The starting design was an antibody Fv directed against a DUF1488 family protein from Comamonadaceae.

Target: MTLAFTSGRYSFTPFVNTHPQAGFIARLSIRSGQGVSSHDRVLTFSPHFGTEASALRYAFEQARLWLGARAGSIH

Starting design: VH: EVQLQQSGTVLARPGASVKMSCEASGYTFTSYHMHWLKKRPGQGLEWIGTITPSSGSASYNQRFKGKAKLTAVTSTSTAYMELSSLTNEDSAVYYCTRQSNDGIAHEAFDYWGQGTTLTVSS VL: DIQMTQTTSSLSASLGDRVTISCRASQDLDDWLTWYQQKPDGTVKLLIYYASNLASGVPSRFSGSGSGTDYSLTISNLEQEDVANYFCQQLDDNRATFGGGTKLEIK

Folding the sequences together gives this model.
């Protein structure tokens, strides 16, 4: 189950990788554009988590924070 | 206040090894990736690698695999880089820097150590 | 790897001038571009992140612009303390590459 969502020109896909000793690593894909003009950037976060659910929730919250900071920026 | 305090200037001979340190303060050490960079005169910065203190995992620029070893000690909030089999090409200023973990500042290096100068000569 | 190019390696200007420093990437960065200032004593600080966002504590005479593969750092009302090396950087999946830097001097 994914917490993916779209806002404006951005698509946010939280996801998780496993680490053999530390558990779960939170990651976030931020995609903009469509088709051949799309850009995809993957963020890998430093905190590790004991469950997949907590890692996903962390990545989702980071996407919300990113989106909020983006809305406040002058471009 | 966030600070990254690096160890002092090193003079070394070819073939030796050196281990330099980067002591972090003013933030939760295990919540941020730490990067190491090399700066030689007349050249741009080179990325050496990343240490993730929460797990001890490191990743490296291919050019520095076998040359550099990155470690972290969470009890002292200190990251280390060991450079082995030194040559004069390793003479440089080396920086540790923290990767931001905050919103759209993610992937920026928001705090830098002062640099450690390494000179390798016969 | 993404290559970062700053074609101007040094730049001289007068106090009060407006200067622009350019950075070109080998690939579209979608504004994931960062600028740093390295003072003559070697200290480095973050200036601009995500192409145009001013870092905390950085004077408003600094600004960033650009998109795609072409980005610029502008310094307005140049001051003596702005003598430094300025360089751009990208980070993709925890791997960084840097521009070669542009040294700014005051004449």
């Amino acid at each position: 189950m994914t917490l993916a969502f779209t806002s404006g020109r951005y698509s946010f896909t939280p996801f998780v990788n496993t680490h053999p000793q530390a558990g779960f690593i939170a990651r976030l894909s931020i995609r903009s554009g469509q088709g051949v003009s799309s850009h995809d950037r993957v963020l890998t976060f430093s905190p590790h988590f004991g469950t997949e659910a907590s890692a996903l929730r962390y990545a989702f919250e980071q996407a919300r924070l990113w989106l909020g900071a983006r809305a406040g920026s002058i471009h | 206040e966030v600070q990254l305090q690096q160890s002092g200037t090193v003079l070394a001979r070819p073939g030796a090894s050196v281990k330099m340190s980067c002591e972090a303060s003013g933030y939760t050490f295990t919540s941020y990736h730490m990067h190491w960079l090399k700066k030689r005169p007349g050249q741009g910065l080179e990325w050496i690698g990343t240490i993730t203190p929460s797990s001890g995992s490191a990743s490296y620029n291919q050019r520095f695999k076998g040359k550099a070893k990155l470690t972290a000690v969470t009890s002292t909030s200190t990251a280390y880089m060991e450079l082995s089999s030194l040559t004069n090409e390793d003479s440089a200023v080396y920086y540790c820097t923290r990767q931001s973990n905050d919103g759209i500042a993610h992937e920026a290096f928001d705090y830098w150590g002062q640099g450690t100068t390494l000179t390798v000569s016969s | 790897d993404i290559q970062m190019t700053q074609t101007t390696s040094s730049l001289s200007a007068s106090l009060g001038d407006r200067v622009t420093i350019s950075c070109r990437a080998s690939q579209d960065l979608d504004d994931w571009l960062t600028w740093y200032q390295q003072k003559p004593d070697g200290t480095v600080k973050l200036l601009i992140y995500y192409a145009s966002n001013l870092a905390s504590g950085v004077p408003s005479r600094f600004s960033g612009s650009g998109s795609g593969t072409d980005y610029s750092l502008t310094i307005s009302n140049l001051e003596q303390e702005d003598v430094a090396n300025y360089f751009c950087q990208q980070l993709d999946d925890n791997r960084a590459t840097f521009g070669g830097g542009t040294k700014l001097e005051i004449k």

All structures here are computed, and the verdicts rest on predicted scores rather than measured affinities. Numbering is sequential along each chain.

VH T30, Y32, H33 and S54 hydrogen-bonded to the target's T44–S46 stretch, where a strand gives way to a loop. In CDR-H3, H106 packed against target L43 and F45, and I104 against helical W66, A69 and R70. VH E107 and VL D92 formed salt bridges with target R41, while VL W32 and Y50 rested on W66.

## Design 1: CDR-L1 and CDR-L2

VL D30Q/W32V/S52Y was inferior to the starting design by the score. VL D30 had formed a salt bridge with target R9, W32 had covered target I30, R41, L43 and W66, and S52 had only grazed H75. No reliable pose emerged, but losing both a charge and a broad aromatic surface may have contributed.

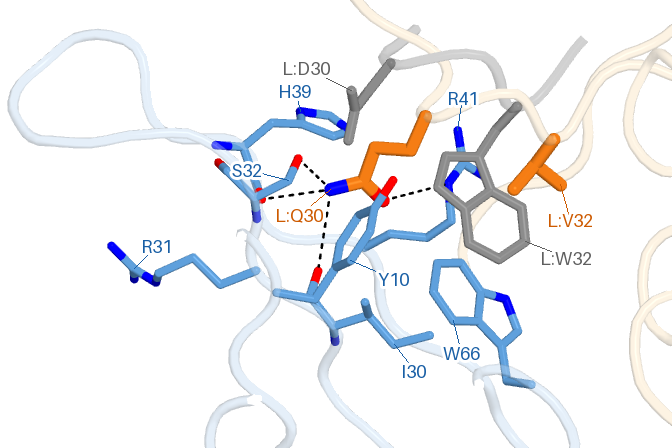
VL D30Q/W32V near target I30, H39, R41 and W66, with old side chains gray, new ones orange and target residues blue. Here and below, any dashes link polar atoms that lie close in one sampled model; only those that persist from model to model count as bonds in the text.

## Design 2: CDR-H2, CDR-H3 and CDR-L2

With VH S54R/I104N and VL Y50W, predicted affinity was essentially unchanged. VH R54 traded a hydrogen bond to the target S46 backbone for packing on H48. VH N104 gave up W66, kept A69 and made a backbone hydrogen bond to R70. VL W50 lost the bond to target Y10 but still covered W66 and R70. The starting design remained the current lead.

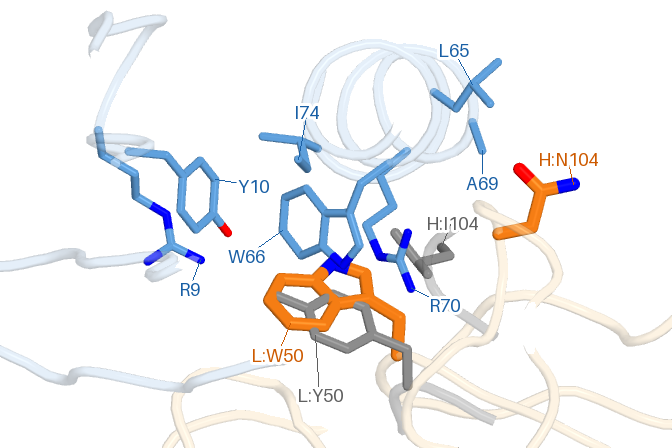
VL Y50W and VH I104N beside target Y10, W66, A69 and R70.

## Design 3: CDR-H2, CDR-H3 and CDR-L3

VH S54G/H106F with VL L91G was far superior by the score and became the current lead. VH F106 packed on target L43 and F45 as histidine had, and its nonpolar ring plausibly suited them better. VH G54 bonded through its backbone to target H48 in place of S46, while VL G91 lost the backbone bond to R41. VL N94 gained a hydrogen bond to the target T44 backbone, and VL D93 lost its salt bridge to R27. No single edit could be credited.

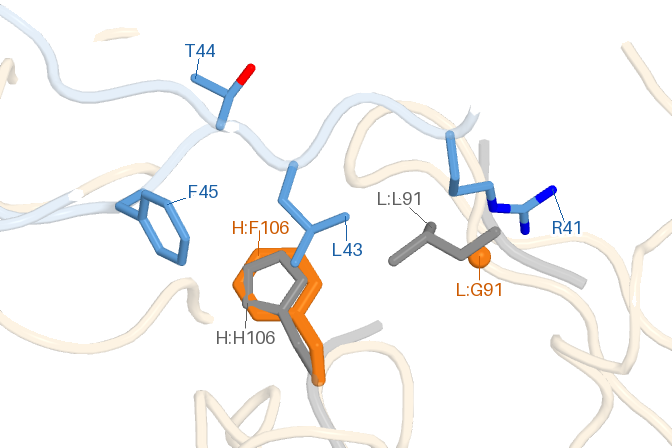
VH H106F and VL L91G with target R41, L43, T44 and F45.

## Design 4: CDR-H1, CDR-L1 and CDR-L3

Predicted affinity was higher with VH Y32S and VL D30Y/D92E, and all three edits were carried into the current lead. VH S32 kept the backbone bond to target S46, consistent with that bond needing no ring. VL Y30 gave up polar contacts with target R9 and S32 but still packed on H39, perhaps more favorably. VL E92 preserved the R41 salt bridge, and VH G103 gained a backbone bond to target Q62.

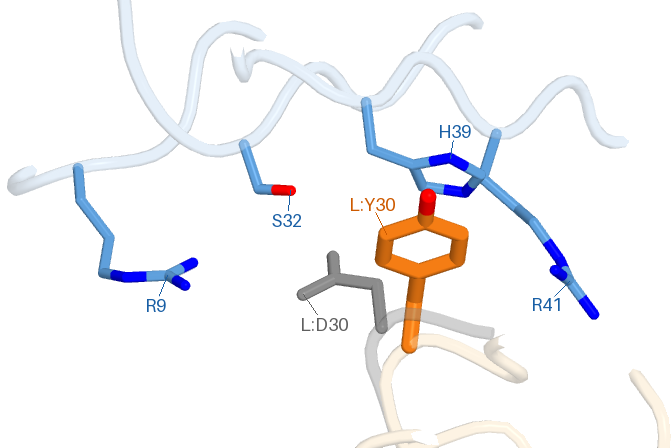
VL D30Y among target R9, S32, H39 and R41.

## Design 5: CDR-H3 and CDR-L1

VH G103L/E107K with VL W32Q gave far lower predicted affinity than the current lead, and no dependable pose. The edits added bulk where VH G103 had bonded to target Q62, reversed a charge paired with R41, and removed the ring covering L43 and W66. Repulsion between lysine and arginine was one possible cause.

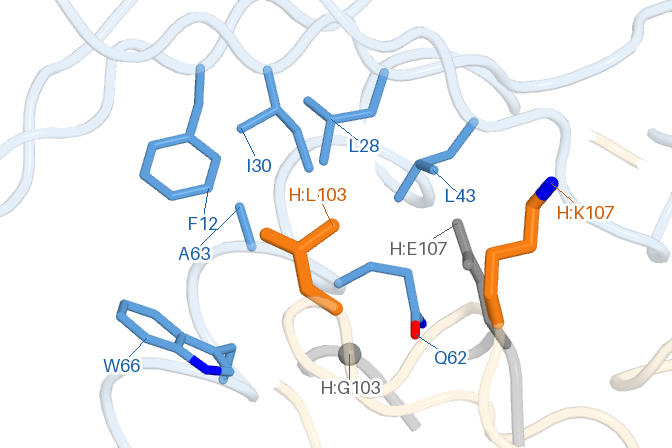
VH G103L/E107K near target I30, L43, Q62 and W66.

## Design 6: CDR-H2, CDR-H3 and CDR-L1

By the score, VH S55K/G103I with VL Y30R was greatly inferior. The Fv adopted a different pose. VH K55 lost target H19, and I103 packed on L3, F5 and F60 instead of bonding to Q62. VL R30 left H39 for a salt bridge with target E61, close to the like-charged R57. These contacts evidently did not make up for those abandoned.

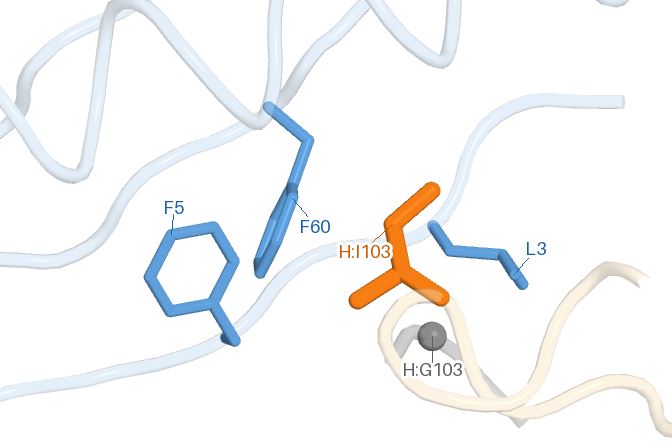
VH G103I with target L3, F5 and F60, the old binder laid onto the new pose.

## Design 7: CDR-H2 and CDR-H3

VH T52G/S55N/G103Y lowered predicted affinity sharply. G52 lost threonine's packing on target S46, and VH H33 lost its bond to the T44 backbone. Yet N55 hydrogen-bonded to the target F45 and S46 backbone, and Y103 replaced the backbone bond to Q62 with packing on Q62, L65 and W66. Large residues at VH 103 had again accompanied a steep decline, suggesting a need for glycine's small size or flexibility.

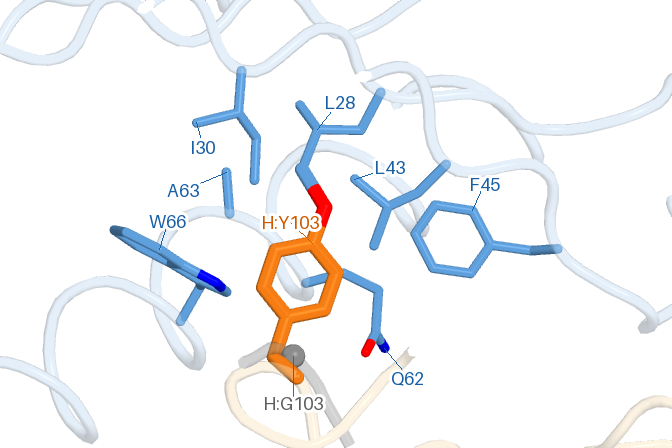
VH G103Y with target L43, F45, Q62 and W66.

## Design 8: CDR-H1 and CDR-H3

VH S31W/D102I/I104G was comparable to the current lead by the score and was not kept. W31 packed on target P47 and Y58, which serine had only brushed. I102 made no lasting contact, where aspartate had made little, and G104 surrendered the packing on W66, A69 and R70. Either gain and loss cancelled, or neither mattered much.

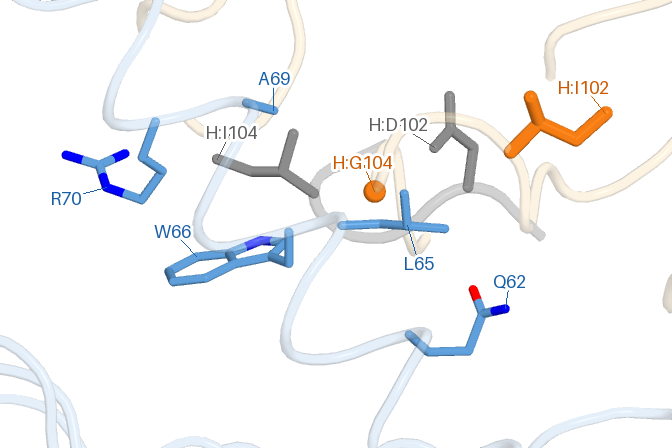
VH I104G/D102I along target Q62, L65, W66, A69 and R70.

## Design 9: CDR-H1, CDR-H3 and CDR-L1

For VH S31L/E107Q with VL Y30S, predicted affinity was much lower, and the pose could not be established. VH S31 had scarcely touched the target. Likelier causes were the loss of the VH E107 charge opposite target R41 and of the VL Y30 ring against H39.

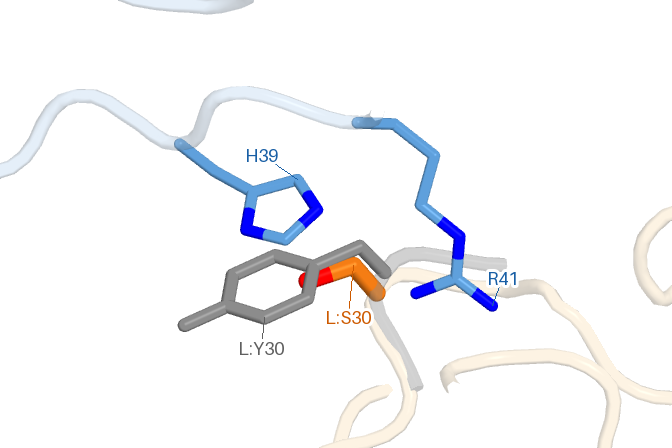
VL Y30S by target H39 and R41, the variant laid onto the earlier design's pose.

## Design 10: CDR-H2, CDR-L1 and CDR-L2

VH S55N with VL L29D/Y50T was inferior by the score. VH N55 kept target H19 and added a hydrogen bond to H48, while VL D29 gained a backbone bond to R41. VL T50 bonded to R70 but no longer covered W66. The VH E107 salt bridge and VH T52 packing also disappeared, and these losses may have outweighed the new hydrogen bonds.

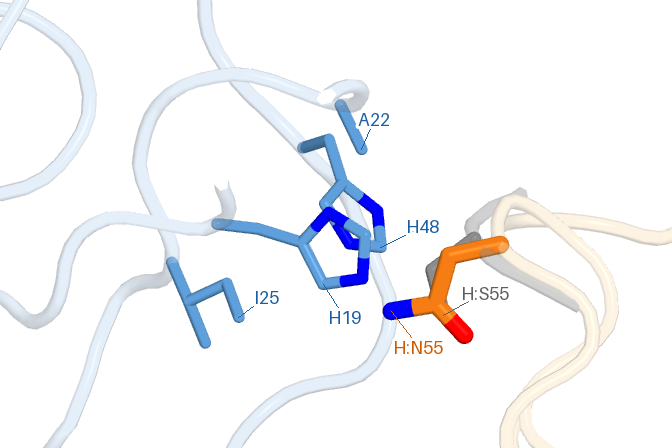
VH S55N near target H19, A22 and H48.

## Design 11: CDR-H3, CDR-L2 and CDR-L3

Predicted affinity was lower for VH E107D with VL N53Y/N94K. VL Y53 packed on and bonded to target R70, going beyond asparagine's light contact with the helix. However, VL K94 lost the bond to the T44 backbone, and neither the shorter VH D107 nor VL E92 retained a salt bridge to R41. Leaving that arginine unpaired was probably costly.

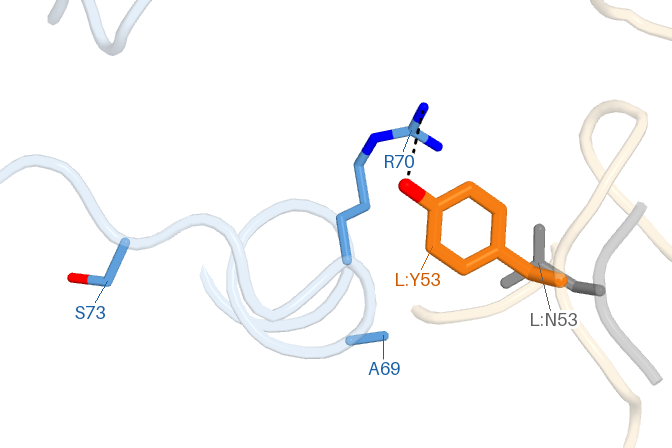
VL N53Y beside target A69, R70 and S73.

## Design 12: CDR-H3 and CDR-L2

VH N101L/I104V with VL Y50I proved markedly inferior by the score. VH L101 lost the backbone bond to target Q62. Of isoleucine's packing partners, V104 kept only A69, though it gained a backbone bond to W66. VL I50 held W66 but lost R70, while VL W32 left W66 and N94 released T44. The modelled grip seemed to loosen on helix and strand alike.

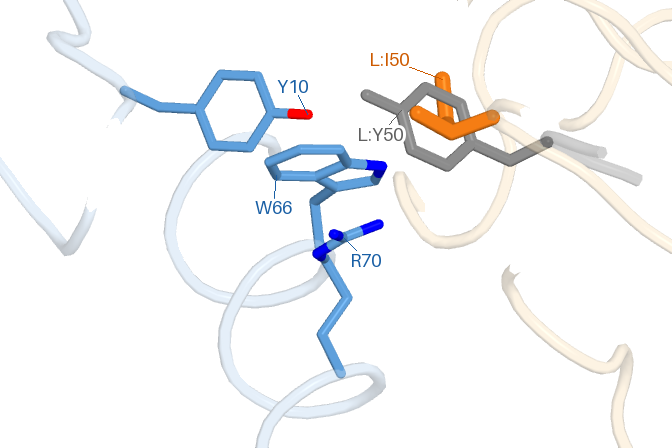
VL Y50I with target Y10, W66 and R70.

## Design 13: CDR-H1 and CDR-L1

A large drop in predicted affinity followed VH T30R/S32T with VL Y30T. VH T30 and S32 had both made backbone bonds to target S46, and VL Y30 had lain against H39. Without a trustworthy pose, disruption at one site could not be told from disruption at the other.

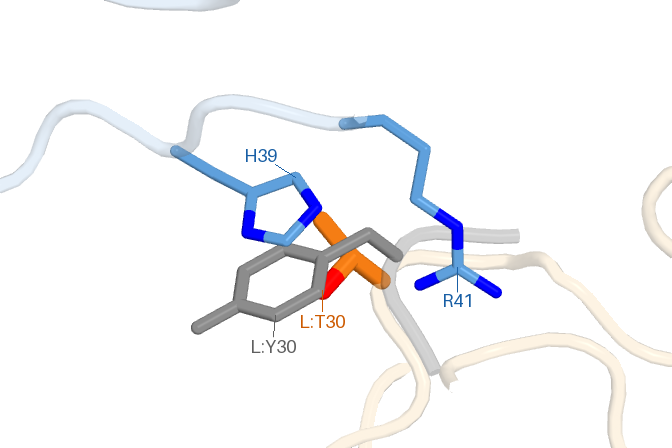
VL Y30T by target H39 and R41, the variant laid onto the earlier design's pose.

## Design 14: CDR-H1, CDR-H3 and CDR-L1

VH H33R/I104M with VL Y30T was far inferior by the score and yielded no credible pose. VH H33 had bonded to the target T44 and S46 backbone, an arrangement the longer arginine might not reproduce. VH I104 had packed on the helix, but had been replaced in designs 2 and 8 without net loss. Suspicion therefore fell more on H33R and the removal of the VL ring from target H39.

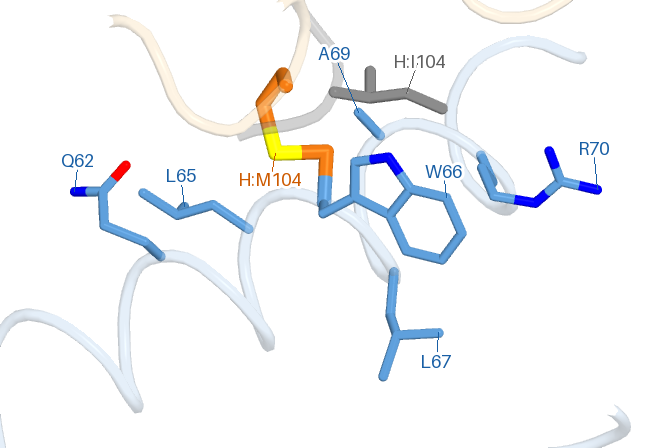
VH I104M beside target L65, W66, A69 and R70.

## Design 15: CDR-H3, CDR-L2 and CDR-L3

VH D102S with VL Y50H/D93F had lower predicted affinity. Neither aspartate had touched the target much, and neither replacement improved on that. VL H50 kept the packing on target W66 and R70 and added a hydrogen bond to R70. Apart from the loss of the VL N94 bond to T44, the contacts offered little explanation.

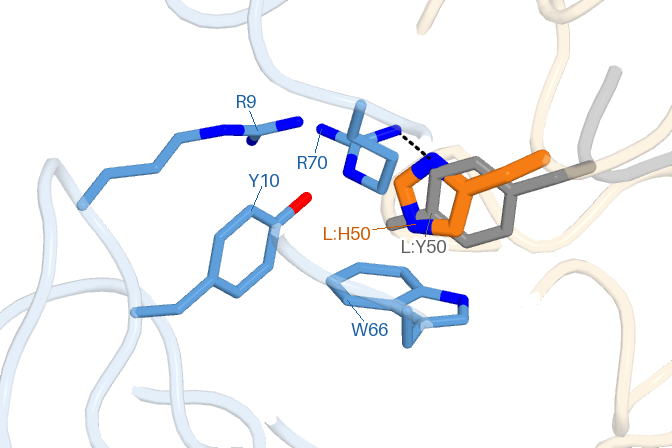
VL Y50H near target Y10, W66 and R70.

## Design 16: CDR-H2, CDR-H3 and CDR-L1

The score placed VH S55P/E107D with VL Y30N far below the current lead. VH P55 packed on target A22 instead of H19, and VL N30 kept H39 and added a hydrogen bond to it. VH D107 did form a salt bridge with R41 here, so aspartate could reach, but VL E92 lost its own and N94 lost T44. The shorter acid may have fitted less well with its neighbors.

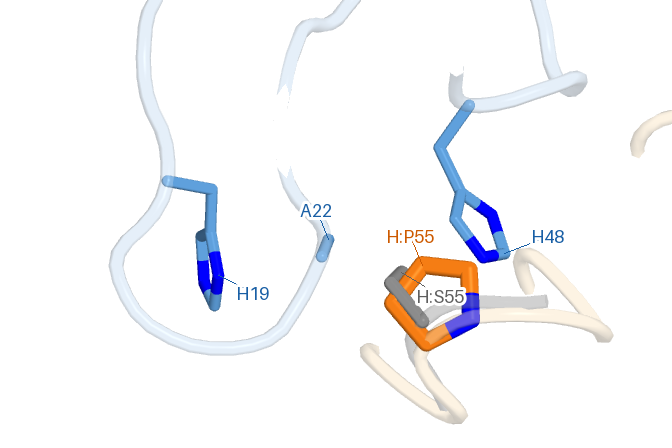
VH S55P near target H19, A22 and H48.

## The resulting Fv

Design 4 was the best overall, far superior to the start by the score and with a confidently predicted interface. It carried VH Y32S/S54G/H106F and VL D30Y/L91G/D92E.

Final design: VH: EVQLQQSGTVLARPGASVKMSCEASGYTFTSSHMHWLKKRPGQGLEWIGTITPGSGSASYNQRFKGKAKLTAVTSTSTAYMELSSLTNEDSAVYYCTRQSNDGIAFEAFDYWGQGTTLTVSS VL: DIQMTQTTSSLSASLGDRVTISCRASQDLYDWLTWYQQKPDGTVKLLIYYASNLASGVPSRFSGSGSGTDYSLTISNLEQEDVANYFCQQGEDNRATFGGGTKLEIK

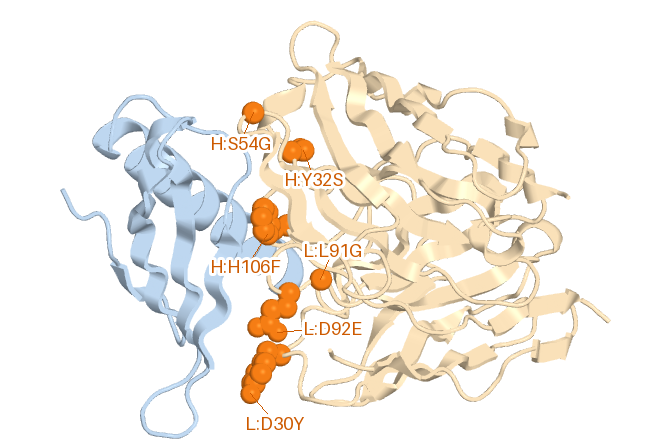
The whole final complex, with the target pale blue, the binder pale orange and side chains that differ from the start as orange spheres.

Because edits came in groups, the preferences of individual positions remain inferences. Along the target strand, the predictions favor glutamates at VH 107 and VL 92 around R41, phenylalanine at VH 106 against L43 and F45, and tyrosine at VL 30 against H39. They favor keeping the hydrogen bonds from VH T30, S32 and H33 and VL N94 to the T44–S46 stretch, with a small serine at VH 55 beside target H19. On the helix, they favor large aromatics at VL 32 and 50 over W66, and backbone bonds from VH N101 and G103 to Q62. VH 104 appeared less demanding.

The predictions argue against neutralizing, reversing or shortening VH E107, enlarging VH G103, or replacing the rings of VL Y30, W32 and Y50 with smaller side chains. New contacts elsewhere did not compensate in the models when these central interactions were disturbed.